Researcher: The target is bacterial methylmalonyl-CoA epimerase: MIGKLNHIAIIVGDLEAAIERFHQLFGARLLEREFLDESQTDVAVLDLNGVHVELLSSPDETSRVGRILRERGEGVHHLSFHTDHIEAELERLHRKGVRLLDERPRRGLHGRKIAFLDPTSTDGVLIELVQEPESDHQ

The starting minibinder is: MKKSFSELFDEAEAFVDDFIEENGPDNFEKFRDEIEKFRKKIKDEADPDDQVDLSLLMYQLYKRR

Predicted structure:
């Protein structure tokens, strides 16, 4: 079964302005900043009262995020939910008729396992499942 | 060979437009099947993150049409 919301990812046009806006309006605090060179994705993770908000932007109009900004504009990109058993959860959802964009988990940031569901099965909402890495010593 | 996201997006948009012209805008179950076939067709030309976003954009294009 899925657990708590892990994060909300939002695509924005101006990352620095969005970080400041979330801080000024809602008291969100910046936890991490990272630029992913290969995809040209600029990432900021905010803490918004215990919920993580991942802001995404790109300086490159030809990148994936840059093209999405041009074609769709700003907005929520996906919701991510924790699971303790991602392989079992994917199989369970598949048996219930949910289509999967990732039939098997793949590696995400910080050693996490991730997999996306097909938004045609979830009313156009892109949903990610995430499993945190296990501790070697419990 | 990998294609650019822009090239793949153009292909995906054309796919959605052709589907709607042939089948109309009210055949969602068939659309879901065809979009999955499209994803398999481009699997070796797109990385996983591109495939995810193309799938979302194709859904959005279909609903907008």
């Amino acid at each position: 079964m899925i657990g708590k919301l892990n994060h909300i990812a939002i695509i924005v046009g101006d990352l620095e302005a969005a970080i400041e806006r979330f801080h000024q309006l809602f008291g969100a605090r910046l936890l991490e900043r990272e630029f992913l060179d290969e995809s040209q994705t600029d990432v900021a993770v905010l803490d918004l009262n215990g919920v993580h908000v991942e802001l995404l932007s790109s300086p490159d109009e030809t990148s994936r995020v840059g093209r999405i900004l041009r074609e769709r504009g700003e907005g929520v990109h996906h919701l991510s939910f924790h699971t303790d058993h991602i392989e079992a959860e994917l199989e369970r959802l598949h048996r219930k008729g949910v289509r999967l964009l990732d039939e098997r988990p793949r590696r995400g940031l910080h050693g996490r396992k991730i997999a996306f569901l097909d938004p045609t099965s979830t009313d156009g909402v892109l949903i990610e499942l995430v499993q945190e890495p296990e501790s070697d010593h419990q | 060979m990998k294609k650019s996201f822009s090239e793949l997006f153009d292909e995906a948009e054309a796919f959605v437009d052709d589907f709607i012209e042939e089948n109309g805008p009210d055949n969602f179950e068939k659309f879901r099947d065809e979009i999955e076939k499209f994803r398999k067709k481009i699997k070796d030309e797109a990385d996983p993150d591109d495939q995810v976003d193309l799938s979302l954009l194709m859904y959005q294009l279909y609903k907008r049409r």

Modeller: All structures and outcomes here are computational predictions about the interface, not measurements.

Researcher: What's the verdict on Glu36Lys, in the binder's second helix?

Modeller: Unfavourable, with weaker predicted binding. Glu36 forms a salt bridge with target Arg99, whereas lysine finds no steady partner. Losing that bridge probably outweighs relieving the repulsion from target Glu103. The starting design remains the parent.

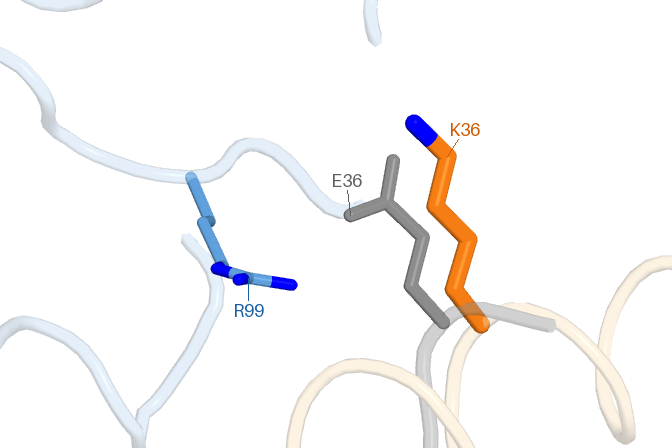
Glu36Lys beside target Arg99, with the old side chain gray, the new one orange and the target blue. In every panel, a dashed line is a polar contact in that particular model; the description keeps to bonds found in a majority of the models.

Researcher: Rank the third-helix mutant Pro48Ala, Tyr59Arg, Gln60Asp against the parent.

Modeller: They look equivalent in the predictions, so the parent stays. Ala48 still touches target Arg106, and Arg59 keeps target Thr120 and Gly124 while adding Pro119. Asp60 gains a salt bridge with target Arg72, and binder Leu56 trades target Leu126 for Arg72. Gains and losses may cancel.

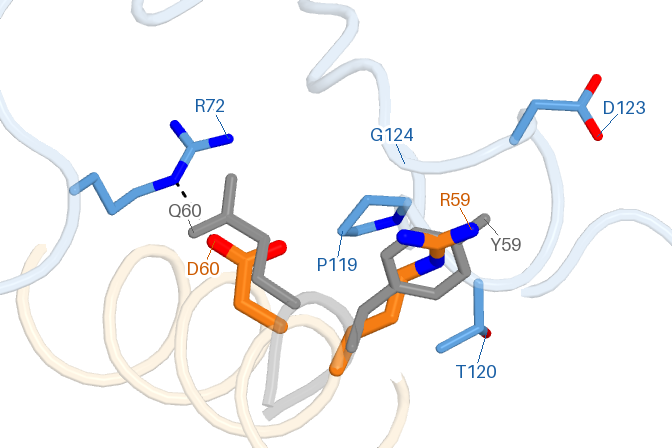
Tyr59Arg and Gln60Asp with target Arg72, Pro119, Thr120 and Gly124.

Researcher: If the binder carried Gln60Arg, would binding get stronger?

Modeller: No, it is predicted to weaken instead. Both side chains rest against target Arg72, but arginine brings a positive charge next to another, which likely explains the loss.

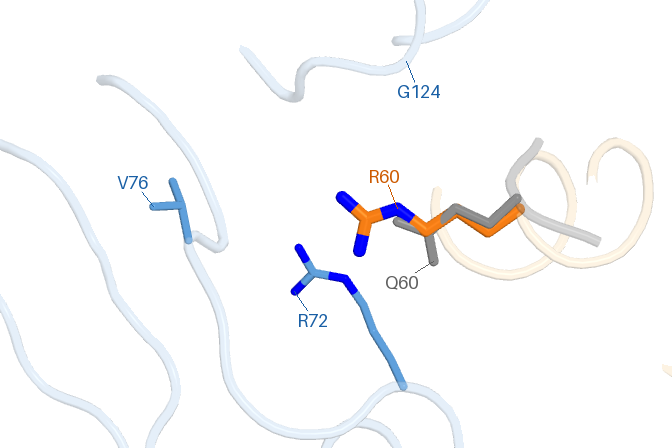
Gln60Arg with target Arg72, Val76 and Gly124.

Researcher: Claim: combining Phe5Glu in the first helix with Phe28His and Asp33Gln in the second makes a better binder. Agree or disagree?

Modeller: Disagree; predicted binding is far worse. In the parent, Phe5 lies against target Arg64 and Arg67, Phe28 meets target Thr120, and Asp33 pairs with target Arg99. The mutant cannot be placed reliably on the target, so its contacts are unknown, and no single mutation can be blamed.

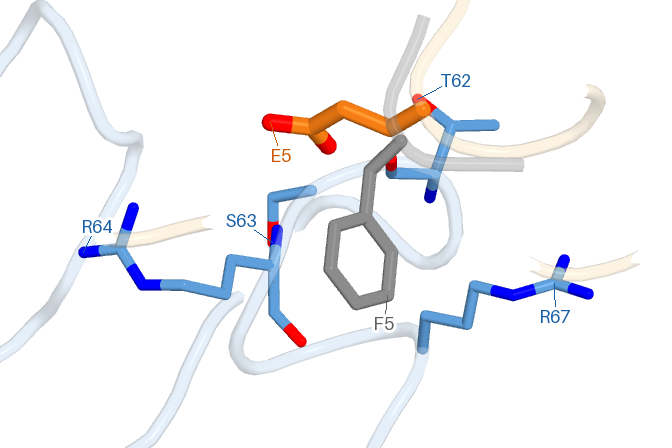
Phe5Glu with target Thr62, Ser63, Arg64 and Arg67.

Researcher: Does Ile35Trp, in the second helix, improve recognition of the target?

Modeller: Yes, modelled recognition improves, and this becomes the parent. Isoleucine has no steady contact, while the larger tryptophan just reaches target Asp118. Binder Ser55 replaces Leu56 against target Pro119, and binder Arg39 loses its salt bridge to Asp118. The bulk may adjust nearby packing, but the contacts don't clearly explain the gain.

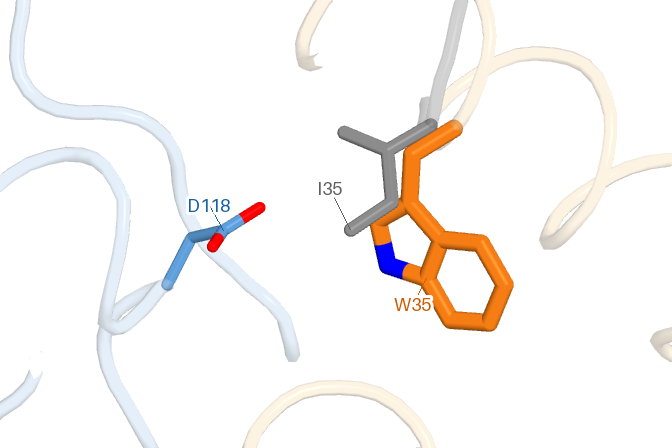
Ile35Trp with target Asp118.

Researcher: What's the verdict on Lys40Glu, further along that helix?

Modeller: Neutral: predicted binding is essentially unchanged, so Lys40 stays. Lysine only grazes target Glu103, and glutamate holds no contact, suggesting there is little to lose here.

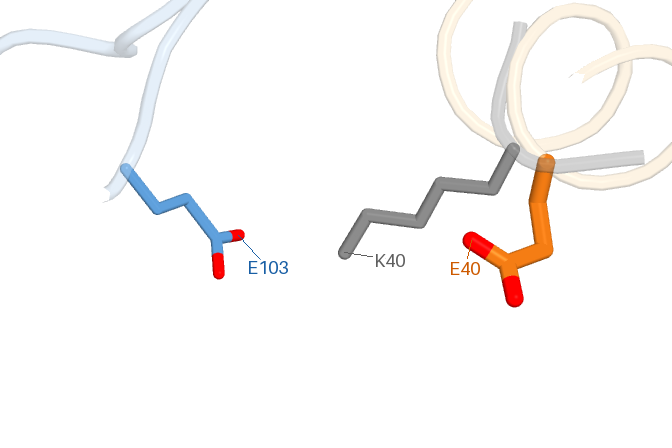
Lys40Glu with target Glu103.

Researcher: Which binds more strongly, Lys43Arg or the parent?

Modeller: Neither; the predictions look equivalent, and the parent stays. This second-helix mutation preserves the charge, and neither side chain engages the target steadily.

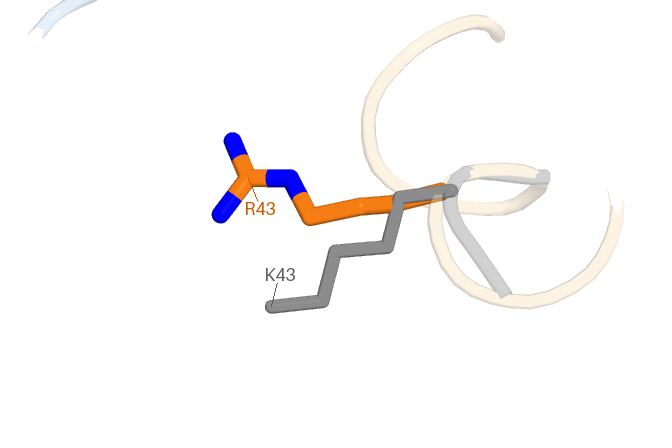
Lys43Arg, with no target residue near enough to draw.

Researcher: Would Gln60Tyr strengthen binding?

Modeller: Yes, it is expected to, and this mutant becomes the parent. Target Arg72 remains the partner. An aromatic ring plausibly gives that arginine a broader surface than glutamine does, without the repulsion Arg60 brings.

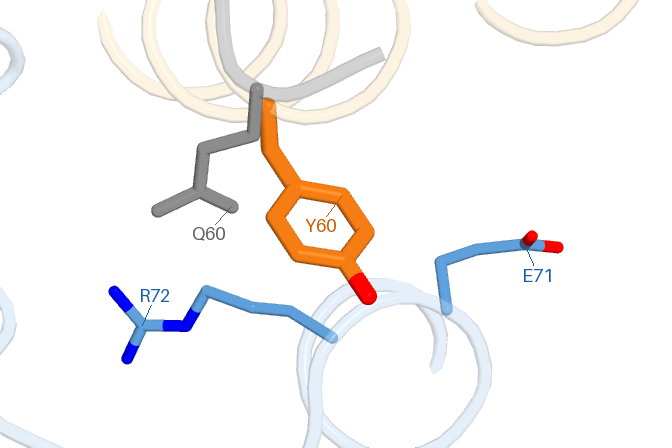
Gln60Tyr with target Glu71 and Arg72.

Researcher: Claim: Arg32Ala, in the second helix, beats the parent. Agree or disagree?

Modeller: Disagree; computed binding is about equal, so Arg32 stays. Alanine still touches target Arg99 and Thr120, shedding both the repulsion from Arg99 and a hydrogen bond to target Ser121. Binder Glu29 takes over Glu36's salt bridge to Arg99. These changes may balance.

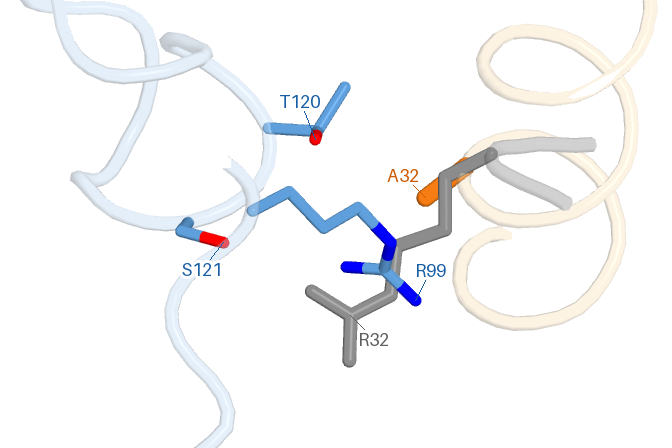
Arg32Ala with target Arg99, Thr120 and Ser121.

Researcher: Does Leu56Ser, in the third helix, confer better recognition?

Modeller: No, predicted recognition worsens. Serine still touches target Leu126 and adds a hydrogen bond to target Arg72, while binder Arg32 loses its bond to target Ser121. A small polar group is probably a poor substitute for leucine against a hydrophobic neighbour.

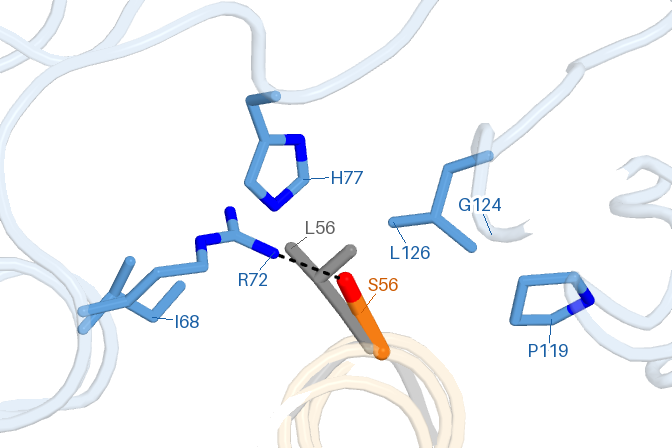
Leu56Ser with target Ile68, Arg72, Pro119 and Leu126.

Researcher: What's the verdict on Phe9Tyr, Arg39Leu and Leu56Ser together, one in each helix?

Modeller: Very unfavourable, with much weaker predicted binding. Tyr9 keeps its contacts with target Arg67 and Glu71, adding a hydrogen bond to the latter. Leu39 loses arginine's hydrogen bond to the backbone of target Leu100 and only brushes Leu101. Ser56 behaves as before. It is harmful alone, and Leu39 may deepen the loss, though that mutation isn't isolated.

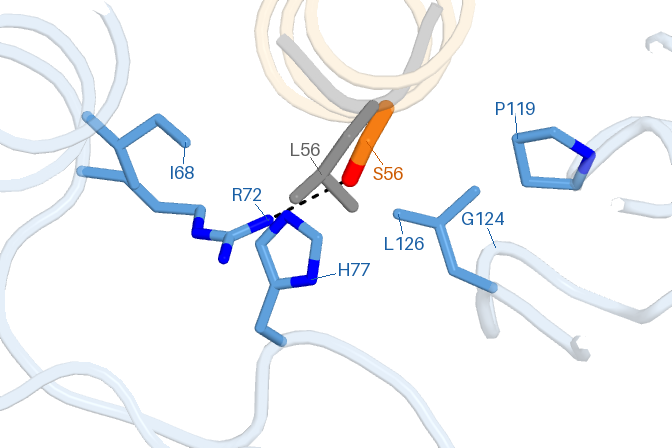
Leu56Ser in the triple mutant, with target Arg72, His77 and Leu126.

Researcher: Rank Asp53Arg, in the third helix, against the parent.

Modeller: The parent is predicted to bind far more strongly. Asp53 makes a salt bridge with target Arg64 and a hydrogen bond with target His77. Arginine still touches both, along with target Ile68, but loses those polar bonds and sets like charges together. This site appears to need an acid.

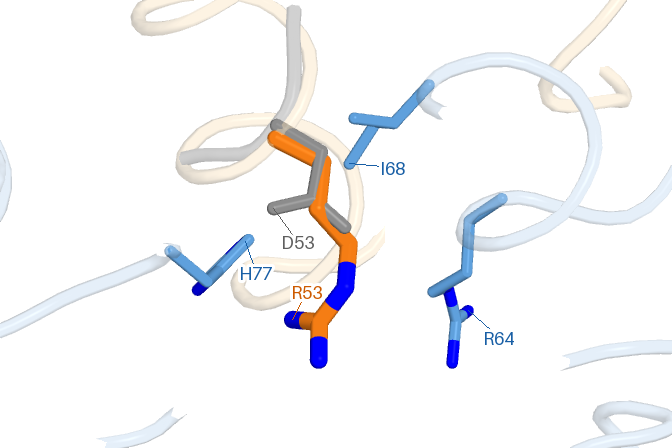
Asp53Arg with target Arg64, Ile68 and His77.

Researcher: If the binder carried Leu56Asn, would it bind more tightly?

Modeller: No, modelled binding weakens. Asparagine keeps the contact with target Leu126, while binder Ser55 loses target Pro119. Since asparagine is close to leucine in size, this and the serine result suggest that hydrophobic character matters here.

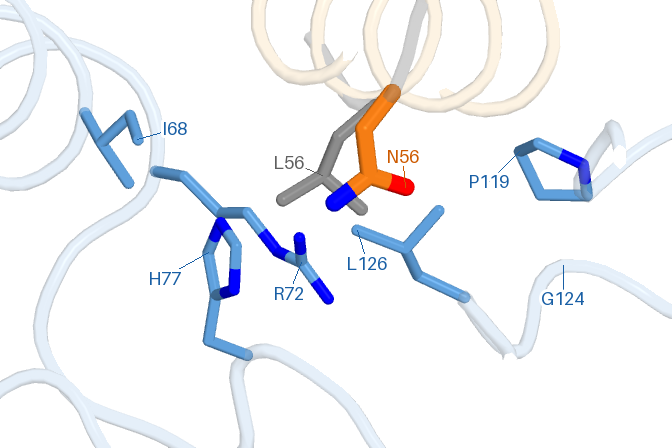
Leu56Asn with target Ile68, Pro119 and Leu126.

Researcher: Claim: Ser6Pro and Phe9Tyr in the first helix, plus Gln51Ile in the third, make a better binder. Agree or disagree?

Modeller: Agree, it is predicted to bind better and becomes the parent. Pro6 gives up serine's hydrogen bond to target Arg67 and skims target Thr62. Tyr9 stays against target Arg67 and Glu71, and Ile51, like glutamine, hardly reaches target Leu101. Elsewhere, binder Phe5 gains target Ser63, binder Leu57 meets Arg67, and binder Arg39 regains its bridge to target Asp118. The fit may improve overall, but no one mutation can take the credit.

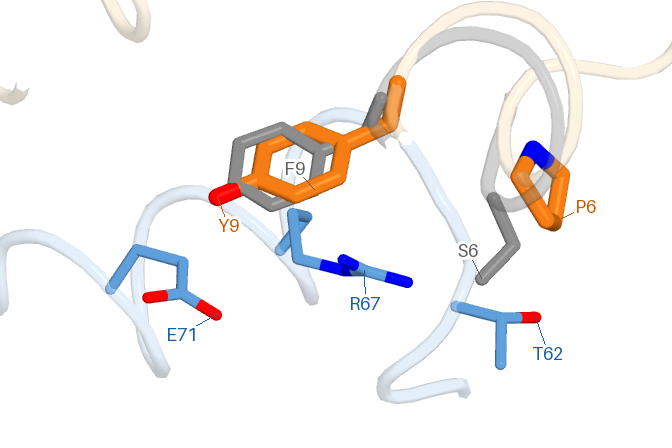
Phe9Tyr and Ser6Pro with target Thr62, Arg67 and Glu71.

Researcher: Does Tyr59Asn, in the third helix, improve recognition?

Modeller: No; predicted recognition is about the same, and Tyr59 stays. Asparagine keeps target Thr120 but loses Asp123 and Gly124, so those loop contacts seem to contribute little.

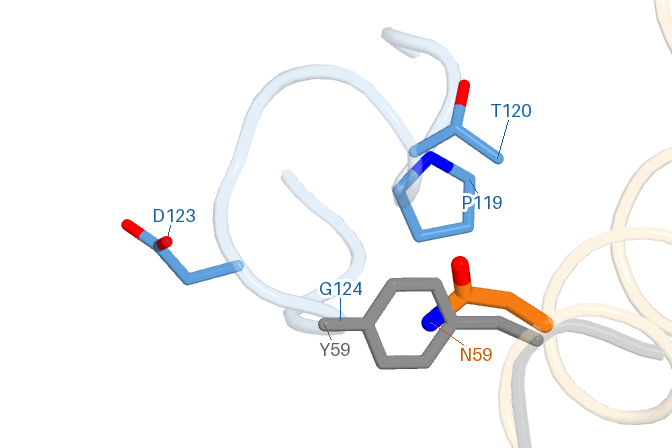
Tyr59Asn with target Pro119, Thr120, Asp123 and Gly124.

Researcher: What's the verdict on Arg39Leu, Leu56Ser and Tyr60Phe together?

Modeller: Unfavourable, with weaker computed binding. Leu39 loses the bonds to target Asp118 and the Leu100 backbone. Ser56 again hydrogen-bonds to target Arg72 and touches Leu126, while Phe60 keeps a ring against Arg72. Binder Lys40 also loses a salt bridge to target Glu103. Ser56 is a likely contributor, given its effect alone.

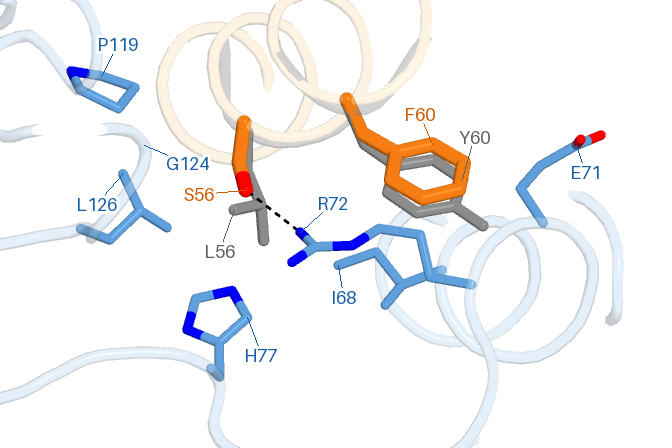
Leu56Ser and Tyr60Phe with target Glu71, Arg72 and Leu126.

Researcher: Which design is best overall?

Modeller: The one carrying Ser6Pro, Phe9Tyr, Ile35Trp, Gln51Ile and Gln60Tyr. It is predicted to bind far better than the start, with a confidently modelled interface.

Its sequence is: MKKSFPELYDEAEAFVDDFIEENGPDNFEKFRDEWEKFRKKIKDEADPDDIVDLSLLMYYLYKRR

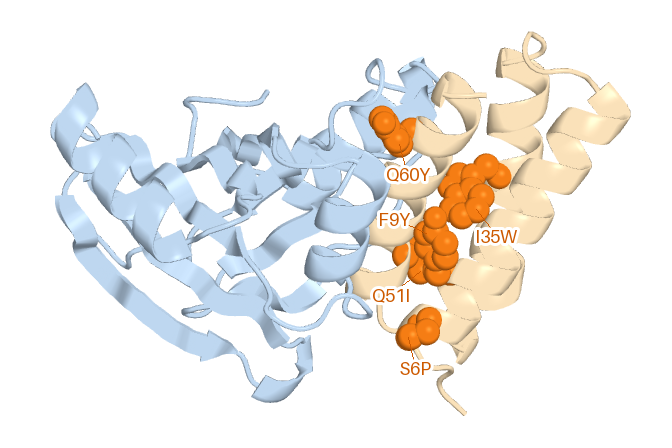
The final complex, with the target pale blue, the binder pale orange and the side chains that differ from the start as orange spheres.

Researcher: What does this target want from a binder?

Modeller: The predictions favour acids and aromatic rings facing its arginines. Binder Asp53 pairs with target Arg64, and binder Glu36 with target Arg99. Tyrosine at binder position 60 suits target Arg72, and rings at 5 and 9 cover target Arg67, though their individual value isn't isolated.

They also favour hydrophobic leucine at binder position 56 against target Leu126, beside binder Val52, and bulky tryptophan at 35 near target Asp118. Binder Arg39 looks worth keeping, and Pro6, Tyr9 and Ile51 help as a set. Binder positions 32, 40, 43 and 59 tolerate the substitutions tried.

They disfavour positive charge at binder positions 36, 53 and 60, polar side chains at 56 even when these add a hydrogen bond, and replacing Phe5, Phe28 and Asp33 together.